Client: My target is an antitoxin, or possibly one domain of it: MKVTTYSNARSNFRKIIDIVNEDCEPYTITTNTHNAVILSEQDYNSMIETLYLQSTPANAERLQKAIDESTDKNNLLQVEIDLDA

The starting design is an 85-residue minibinder: DSIKFVINIQIQAAQNMVRMVEDPESSDEEIAAQLEKNAKIWAEFIPNLGKFYERLKRRMEAGDKASVLKMLKAKIELNEWLKAQ

Structure prediction before any mutation:
């Protein structure tokens, strides 16, 4: 995640919007009091879609099965325990 | 625990892609093919994540492996943040 100051963001706002969308990397904007995060609409929507899918255990299990069948078995075995937590 | 299952699958899938991209034995064509598989699977469950992997595939086909790694690592960081909420 990239970090910039309010002053720099104000001067380069269009460029930051373009970078956030093209590189898919959020920006944290710092101030003396509060920080804000700019993220792409695509990243925002995928976070909302993720939270929705998590509320549906049957669909989450279908997803895991599809991932397992499409991926090299050796790549998946190292992280198997974390998925069951 | 089960509420974070989908987020963990996303993190693990992205981590597996990072390992594949960083593996000197992986060809660019193999990496792009796996990115396409991920794009198709995620499109069914989390459409905006499917778009993310499709963009990574296009970057890989253009020879921009550094951008692919950066975007994968940024996605992992964002999902780790989401998991902590």
């Amino acid at each position: 995640m990239k970090v910039t100051t309010y002053s720099n963001a104000r001067s380069n706002f269009r460029k930051i919007i373009d970078i956030v969308n093209e590189d898919c990397e959020p920006y944290t904007i710092t101030t003396n009091t509060h920080n804000a995060v700019i993220l792409s609409e695509q990243d925002y929507n995928s976070m909302i879609e993720t939270l929705y899918l998590q509320s549906t255990p049957a669909n989450a299990e279908r997803l895991q099965k599809a991932i397992d069948e499409s991926t090299d078995k050796n790549n998946l075995l190292q992280v198997e325990i974390d998925l069951d937590a | 625990d089960s509420i974070k299952f989908v987020i963990n699958i996303q993190i693990q899938a992205a981590q597996n892609m990072v390992r594949m991209v960083e593996d000197p034995e992986s060809s660019d064509e193999e990496i792009a093919a796996q990115l396409e598989k991920n794009a198709k699977i995620w499109a069914e469950f989390i459409p905006n994540l499917g778009k993310f992997y499709e963009r990574l595939k296009r970057r890989m086909e253009a020879g921009d492996k550094a951008s692919v790694l950066k975007m994968l690592k940024a996605k992992i960081e964002l999902n780790e943040w989401l998991k902590a909420q």

How does it sit on the target?

Consultant: All the structures and binding outcomes here are computed, and none has been measured. The binder has four helices. From the first two, Val6, Ile9, Ile41, Trp42 and Phe45 cover a nonpolar target surface around Leu53, Leu63 and Ile67. Binder Ile46, Pro47 and Asn48 lead into helix 3 beside target Glu49. Helices 3 and 4 also meet an acidic patch formed by target Glu22, Asp23 and Glu25, and helix 4 ends against target Met47. This design is our first template, meaning the best so far, on which each new variant is built and against which it is judged.

Client: How does K4H compare with the template in affinity?

Consultant: It is predicted to outperform it, so K4H is carried forward. Both lysine and histidine only graze target Gln54 from the binder's opening loop. Elsewhere, the backbone of binder Val6 gains a hydrogen bond to that glutamine, and packing is both gained and lost. The contacts at position 4 itself don't explain the improvement.

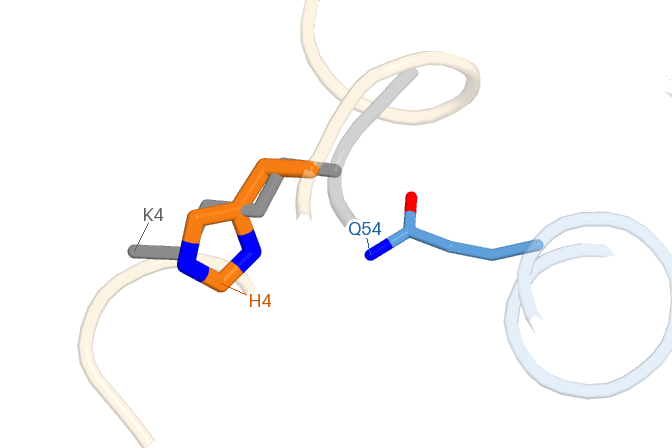
K4H beside target Gln54, with the old side chain in gray, the new one in orange and target residues in blue. Only one of the repeated predictions is pictured each time, with dashes for its possible hydrogen bonds; the discussion ignores those that don't recur across predictions.

Client: Does K70Q impair binding?

Consultant: No, predicted binding is about the same, and the template stays. In helix 4, binder Lys70 forms a salt bridge with target Asp23 but lies near the like charge of target Lys2. Glutamine gives up both and hydrogen-bonds to target Glu25, so the effects may cancel.

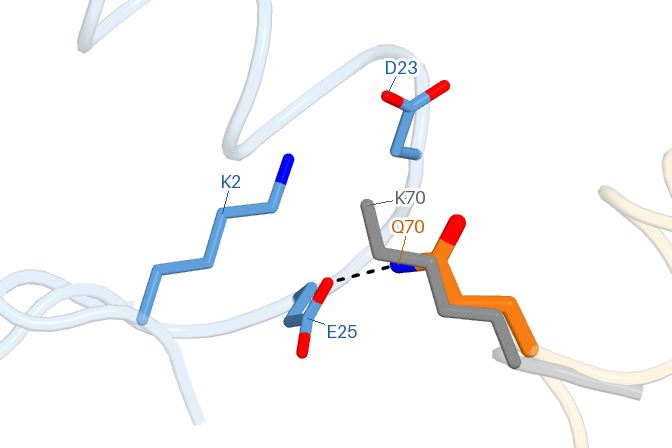
K70Q with target Lys2, Asp23 and Glu25.

Client: With F5L, would you call the binder stronger or weaker?

Consultant: Neither; it is modelled as comparable and isn't kept. In helix 1, binder Phe5 rests against target Ala60, Gln64 and Ile81. Leucine retains target Ala60 and reaches Leu83, apparently a fair exchange of packing.

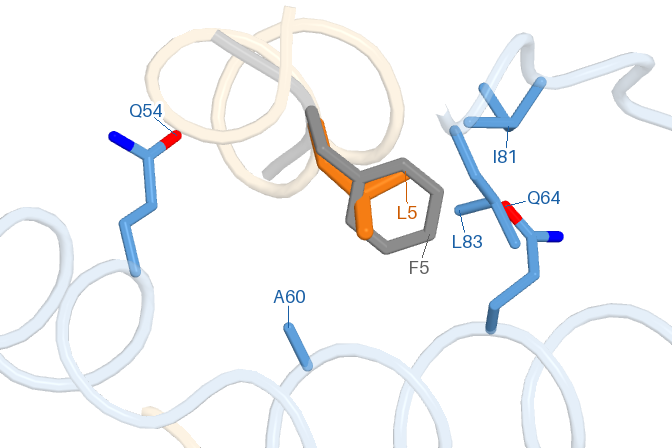
F5L with target Ala60, Gln64, Ile81 and Leu83.

Client: How does a step combining I3N, F52L, K75N and L82I stack up?

Consultant: Roughly level in the predictions, so none is retained. Binder position 3 still bonds to target Gln54 through its backbone, and Leu52 in helix 3 still meets target Cys24. In helix 4, Asn75 loses the salt bridge to target Asp43, while Ile82 keeps target Met47 but lets go of Leu51. New packing elsewhere may offset those losses.

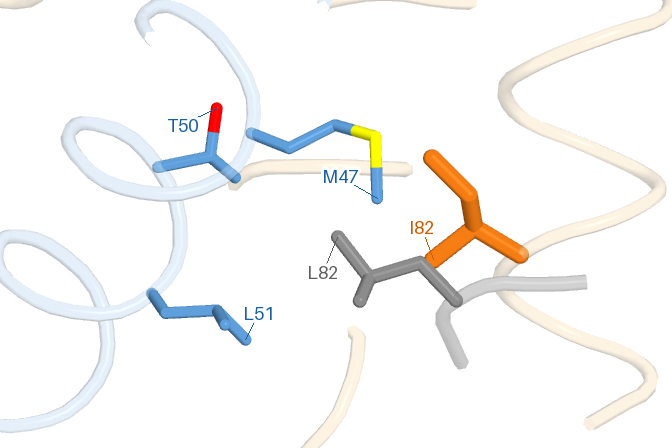
L82I with target Met47, Thr50 and Leu51.

Client: Is P47K harmful or helpful to the complex?

Consultant: Very harmful, by prediction, so proline stays. Binder Pro47 only brushes target Glu49, yet the lysine variant cannot be placed reliably on the target. Proline restricts the backbone and often suits the start of a helix, so it may hold the turn into helix 3 in shape.

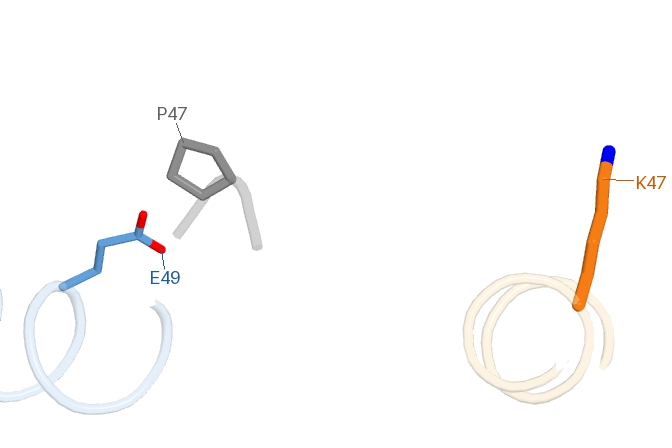
P47K laid onto the template's pose, beside target Glu49.

Client: Is the W42F variant a stronger or weaker binder than the template?

Consultant: Stronger, as computed, and W42F joins K4H in the template. In helix 2, binder Trp42 touches target Leu63, whereas phenylalanine reaches both Leu63 and Ile67. Binder Ile9, Ile41 and Phe45 also gain packing, although some backbone bonds to target Gln54 disappear. The smaller ring may let these nonpolar surfaces fit together more closely.

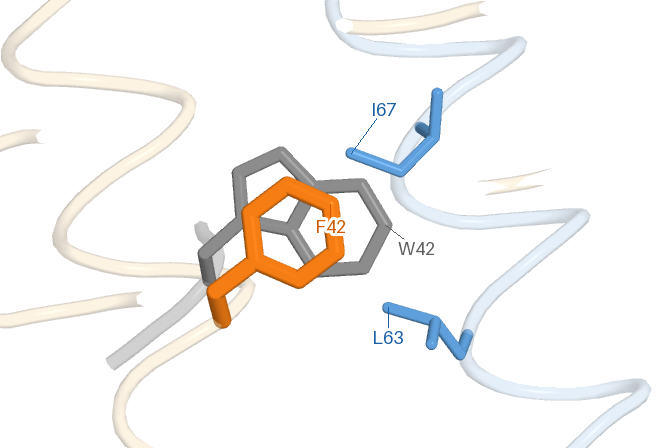
W42F with target Leu63 and Ile67.

Client: How does F52L alone compare with the template?

Consultant: It matches it closely in predicted affinity and isn't adopted. Either side chain lies against target Cys24, suggesting that this contact needs no aromatic ring. Meanwhile, binder Lys75 trades its salt bridge with target Asp43 for a hydrogen bond to target Ser46.

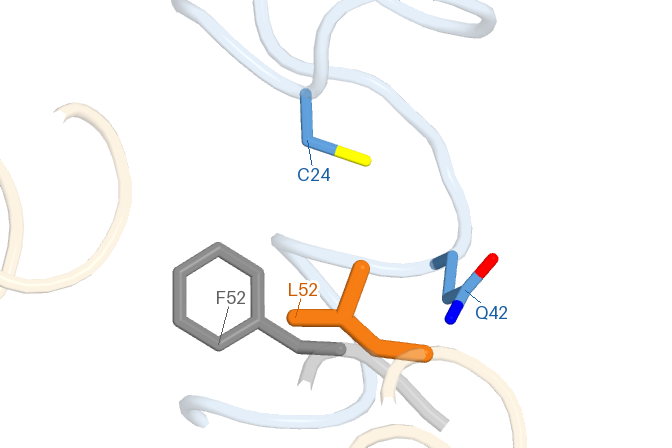
F52L with target Cys24 and Gln42.

Client: Does L49F impair binding?

Consultant: Yes, modelled binding suffers, so leucine remains. At this helix 3 position, both residues make only glancing contact with target Ser46 and Glu49, so the contacts don't explain the decline. The larger ring might fit poorly within the binder itself.

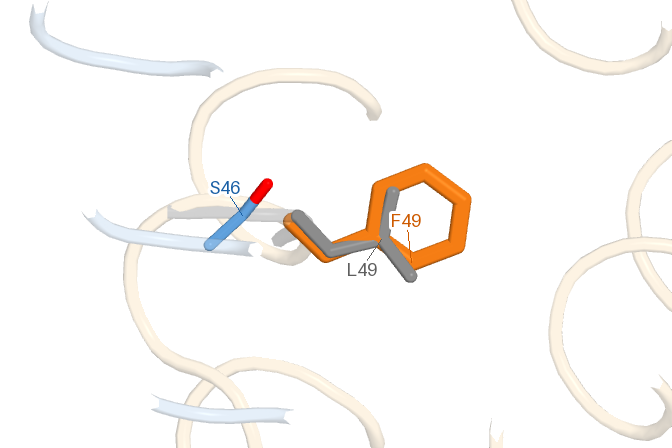
L49F beside target Ser46.

Client: Would I9L, I41R, F52W and L82A together make a stronger or weaker binder?

Consultant: Weaker, by prediction, and the template stands. Binder Leu9 keeps target Leu63 and swaps Gln64 for Ile67. Binder Arg41 still lies on target Ala66 and Ile67, Trp52 adds target Gln42, and Ala82 scarcely reaches target Met47. The binder also shifts. Charge on a nonpolar patch or lost bulk in helix 4 could be responsible, but this step isolates neither.

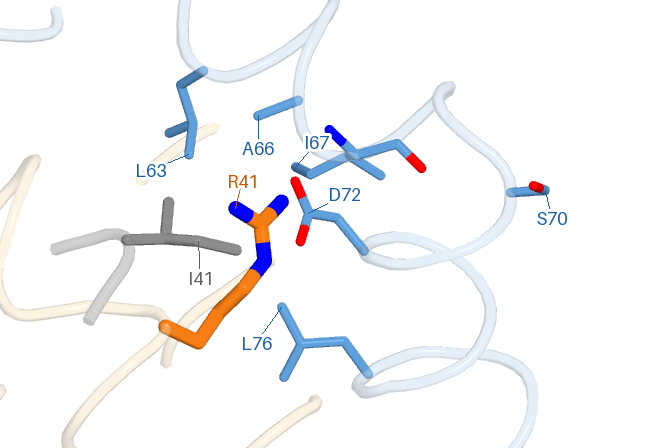
I41R with target Leu63, Ala66, Ile67 and Ser70.

Client: How does the set E30Q, I41L, I46H and W81Y stack up?

Consultant: Far behind in the predictions, so it is dropped. In the template, binder Glu30 has no lasting target contact, Ile41 covers target Ala66 and Ile67, Ile46 meets target Ser46 and Leu53, and Trp81 touches target Met1. The variant has no dependable bound arrangement to compare. A more polar histidine might disrupt packing at loop position 46, but the cause can't be assigned.

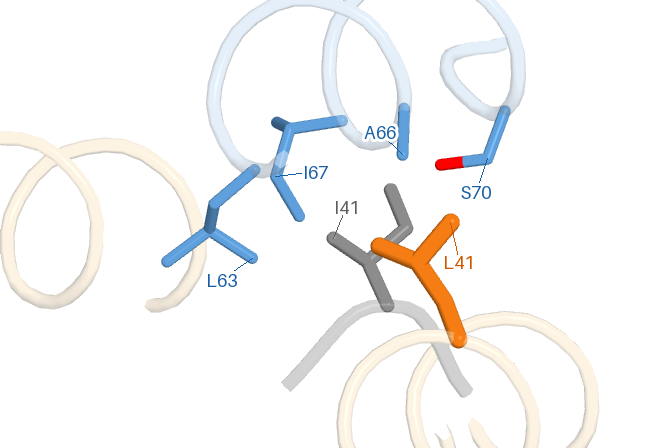
I41L with target Leu63, Ala66, Ile67 and Ser70.

Client: Is R55K harmful or helpful?

Consultant: It is predicted to help, and it enters the template. From helix 3, binder Arg55 hydrogen-bonds to the backbone of target Asn21 and Glu22; lysine keeps only the Asn21 bond. Its smaller charged tip may fit more easily beside the acidic patch, though the contacts alone don't account for the gain.

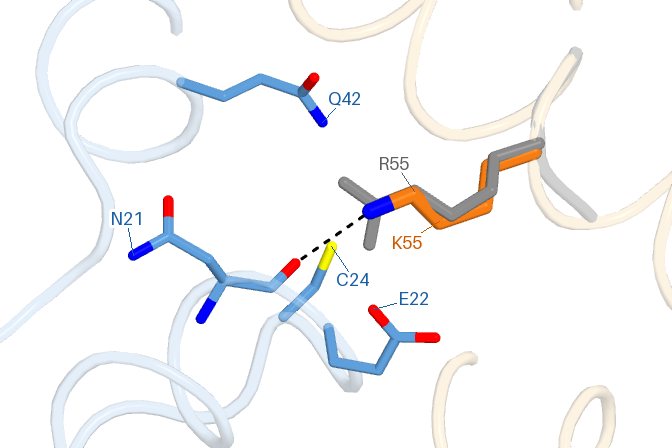
R55K with target Asn21, Glu22, Cys24 and Gln42.

Client: Is a variant with I41W, P47R, N48K and L49R stronger or weaker?

Consultant: Much weaker, as modelled, so none carries forward. Binder Trp41 adds target Leu77 to the existing packing, Arg47 replaces packing on target Glu49 with a backbone hydrogen bond, and position 49 stays peripheral. Binder Lys48 keeps its backbone bond to target Glu49, but loses asparagine's side-chain bond to it and the contact with target Gln42. The binder moves as well. Disturbing the start of helix 3 would agree with P47K, although the mutations aren't separated here.

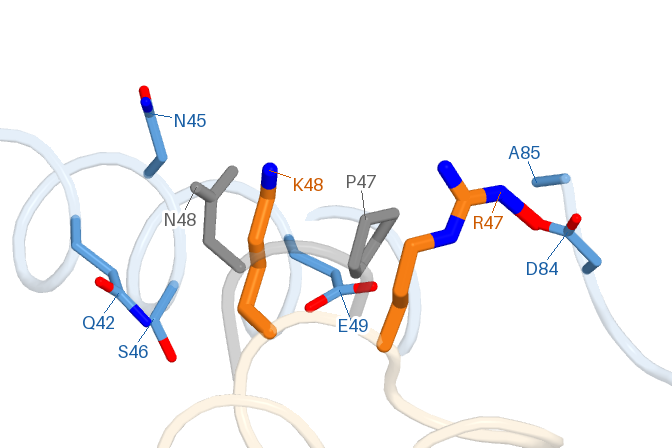
N48K and P47R with target Gln42, Asn45, Ser46 and Glu49.

Client: How does Q10V compare in affinity?

Consultant: It is expected to match the template closely and isn't kept. In helix 1, binder Gln10 hydrogen-bonds to target Thr50, which valine hardly touches. The backbones of binder Val6 and Ile7 gain bonds to target Gln54, perhaps making up the difference.

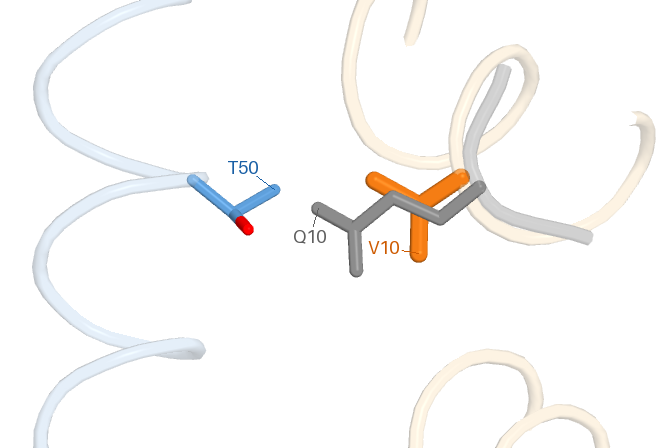
Q10V beside target Thr50.

Client: Does F5E impair binding?

Consultant: No, computed binding is left intact, and the template is unchanged. Binder Phe5 lies along target Ala60, Glu61 and Gln64, while glutamate just skims Ala60. Taken with F5L, this suggests the ring contributes less than its contacts imply.

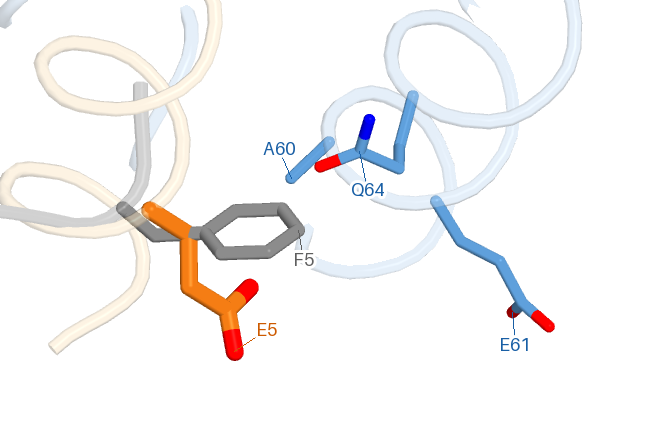
F5E with target Ala60, Glu61 and Gln64.

Client: Would F45L give a stronger or weaker binder?

Consultant: Weaker, by prediction, so phenylalanine stays. At the end of helix 2, binder Phe45 spans target Leu53, Asn59, Arg62 and Leu63. Leucine no longer reaches Arg62 or Leu63, so the broad ring is probably needed to cover this surface.

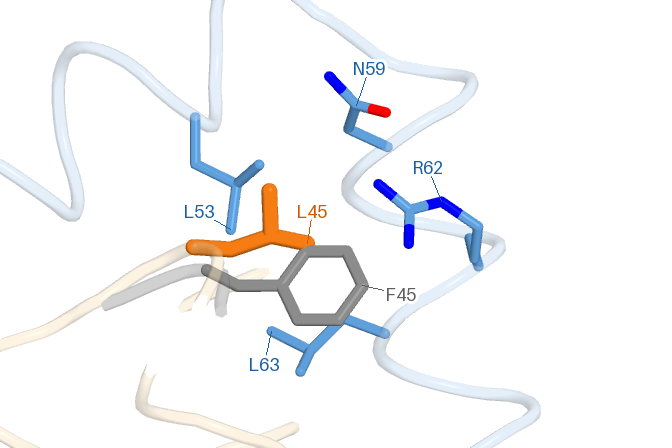
F45L with target Leu53, Asn59, Arg62 and Leu63.

Client: How does K37R stack up against the template?

Consultant: Roughly level as modelled, so it isn't taken up. Both side chains reach from helix 2 to the edge of target Ser70. Keeping the same charge at such a marginal contact plausibly changes little.

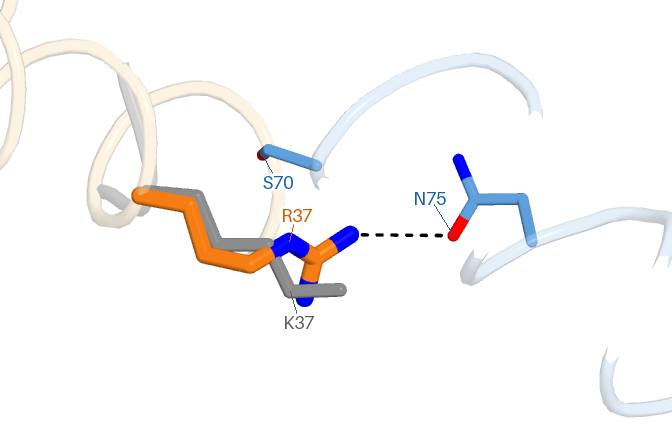
K37R with target Ser70 and Asn75.

Client: Are I3S, Q10V, E29K and E77R together harmful or helpful?

Consultant: Helpful, the predictions say, and all are kept. Binder Ser3 preserves the backbone bond to target Gln54, Val10 gives up the bond to target Thr50, and position 29 in helix 2 has no steady contact either way. In helix 4, Glu77 bonds to the backbone of target Met1 but sits near the like charge of target Glu25; arginine instead forms a salt bridge with Glu25. The backbones of binder Phe5, Val6 and Ile7 also gain bonds to target Gln54. Turning repulsion into attraction is a plausible explanation, but only Q10V has been seen alone, where it is neutral.

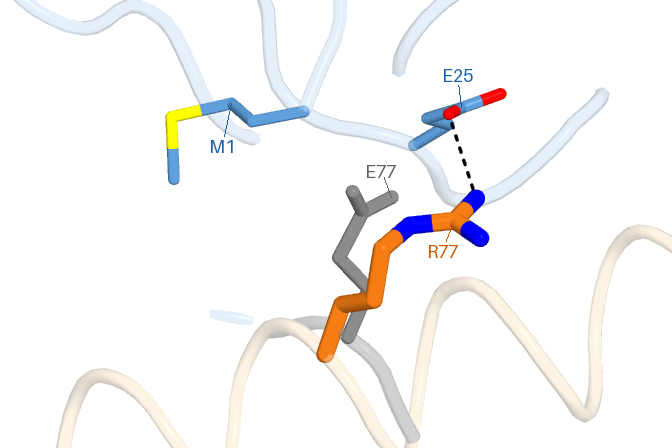
E77R with target Met1 and Glu25.

Client: Which design is best overall?

Consultant: The one carrying I3S, K4H, Q10V, E29K, W42F, R55K and E77R. It is predicted to bind far better than the start, with a confidently modelled interface. Its sequence is: DSSHFVINIVIQAAQNMVRMVEDPESSDKEIAAQLEKNAKIFAEFIPNLGKFYEKLKRRMEAGDKASVLKMLKAKIRLNEWLKAQ

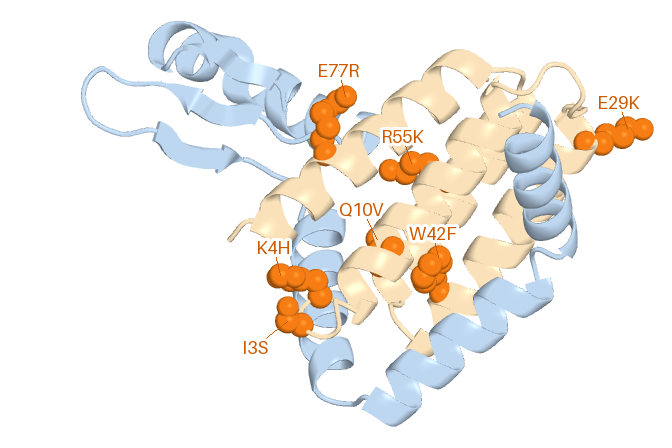
The whole final complex, with the target in pale blue, the binder in pale orange and side chains that differ from the start as orange spheres.

Client: So what does this target want from a binder?

Consultant: The predictions favor well-fitted nonpolar side chains over target Leu53, Leu63 and Ile67. On the binder, phenylalanine does better than tryptophan at 42 and better than leucine at 45, with Val6, Ile9, Ile41 and Ile46 completing that face. Binder Leu78, Trp81 and Leu82 cover target Met47.

Among polar contacts, the favored design offers backbone groups near the start of helix 1 to target Gln54, and binder Asn48 to target Glu49. Binder Lys55, Arg59 and Arg77 bring positive charge to the acidic patch, while binder Glu44 pairs with target Arg62. Several of these roles rest on modelled contacts alone.

Binder positions 5, 10, 37, 52 and 70 tolerate the single mutations tried. The predictions argue against replacing Pro47, shrinking Phe45 or enlarging Leu49. Changes to binder Ile41, Ile46 and Asn48 also call for caution, though they appear only in combinations that fare poorly.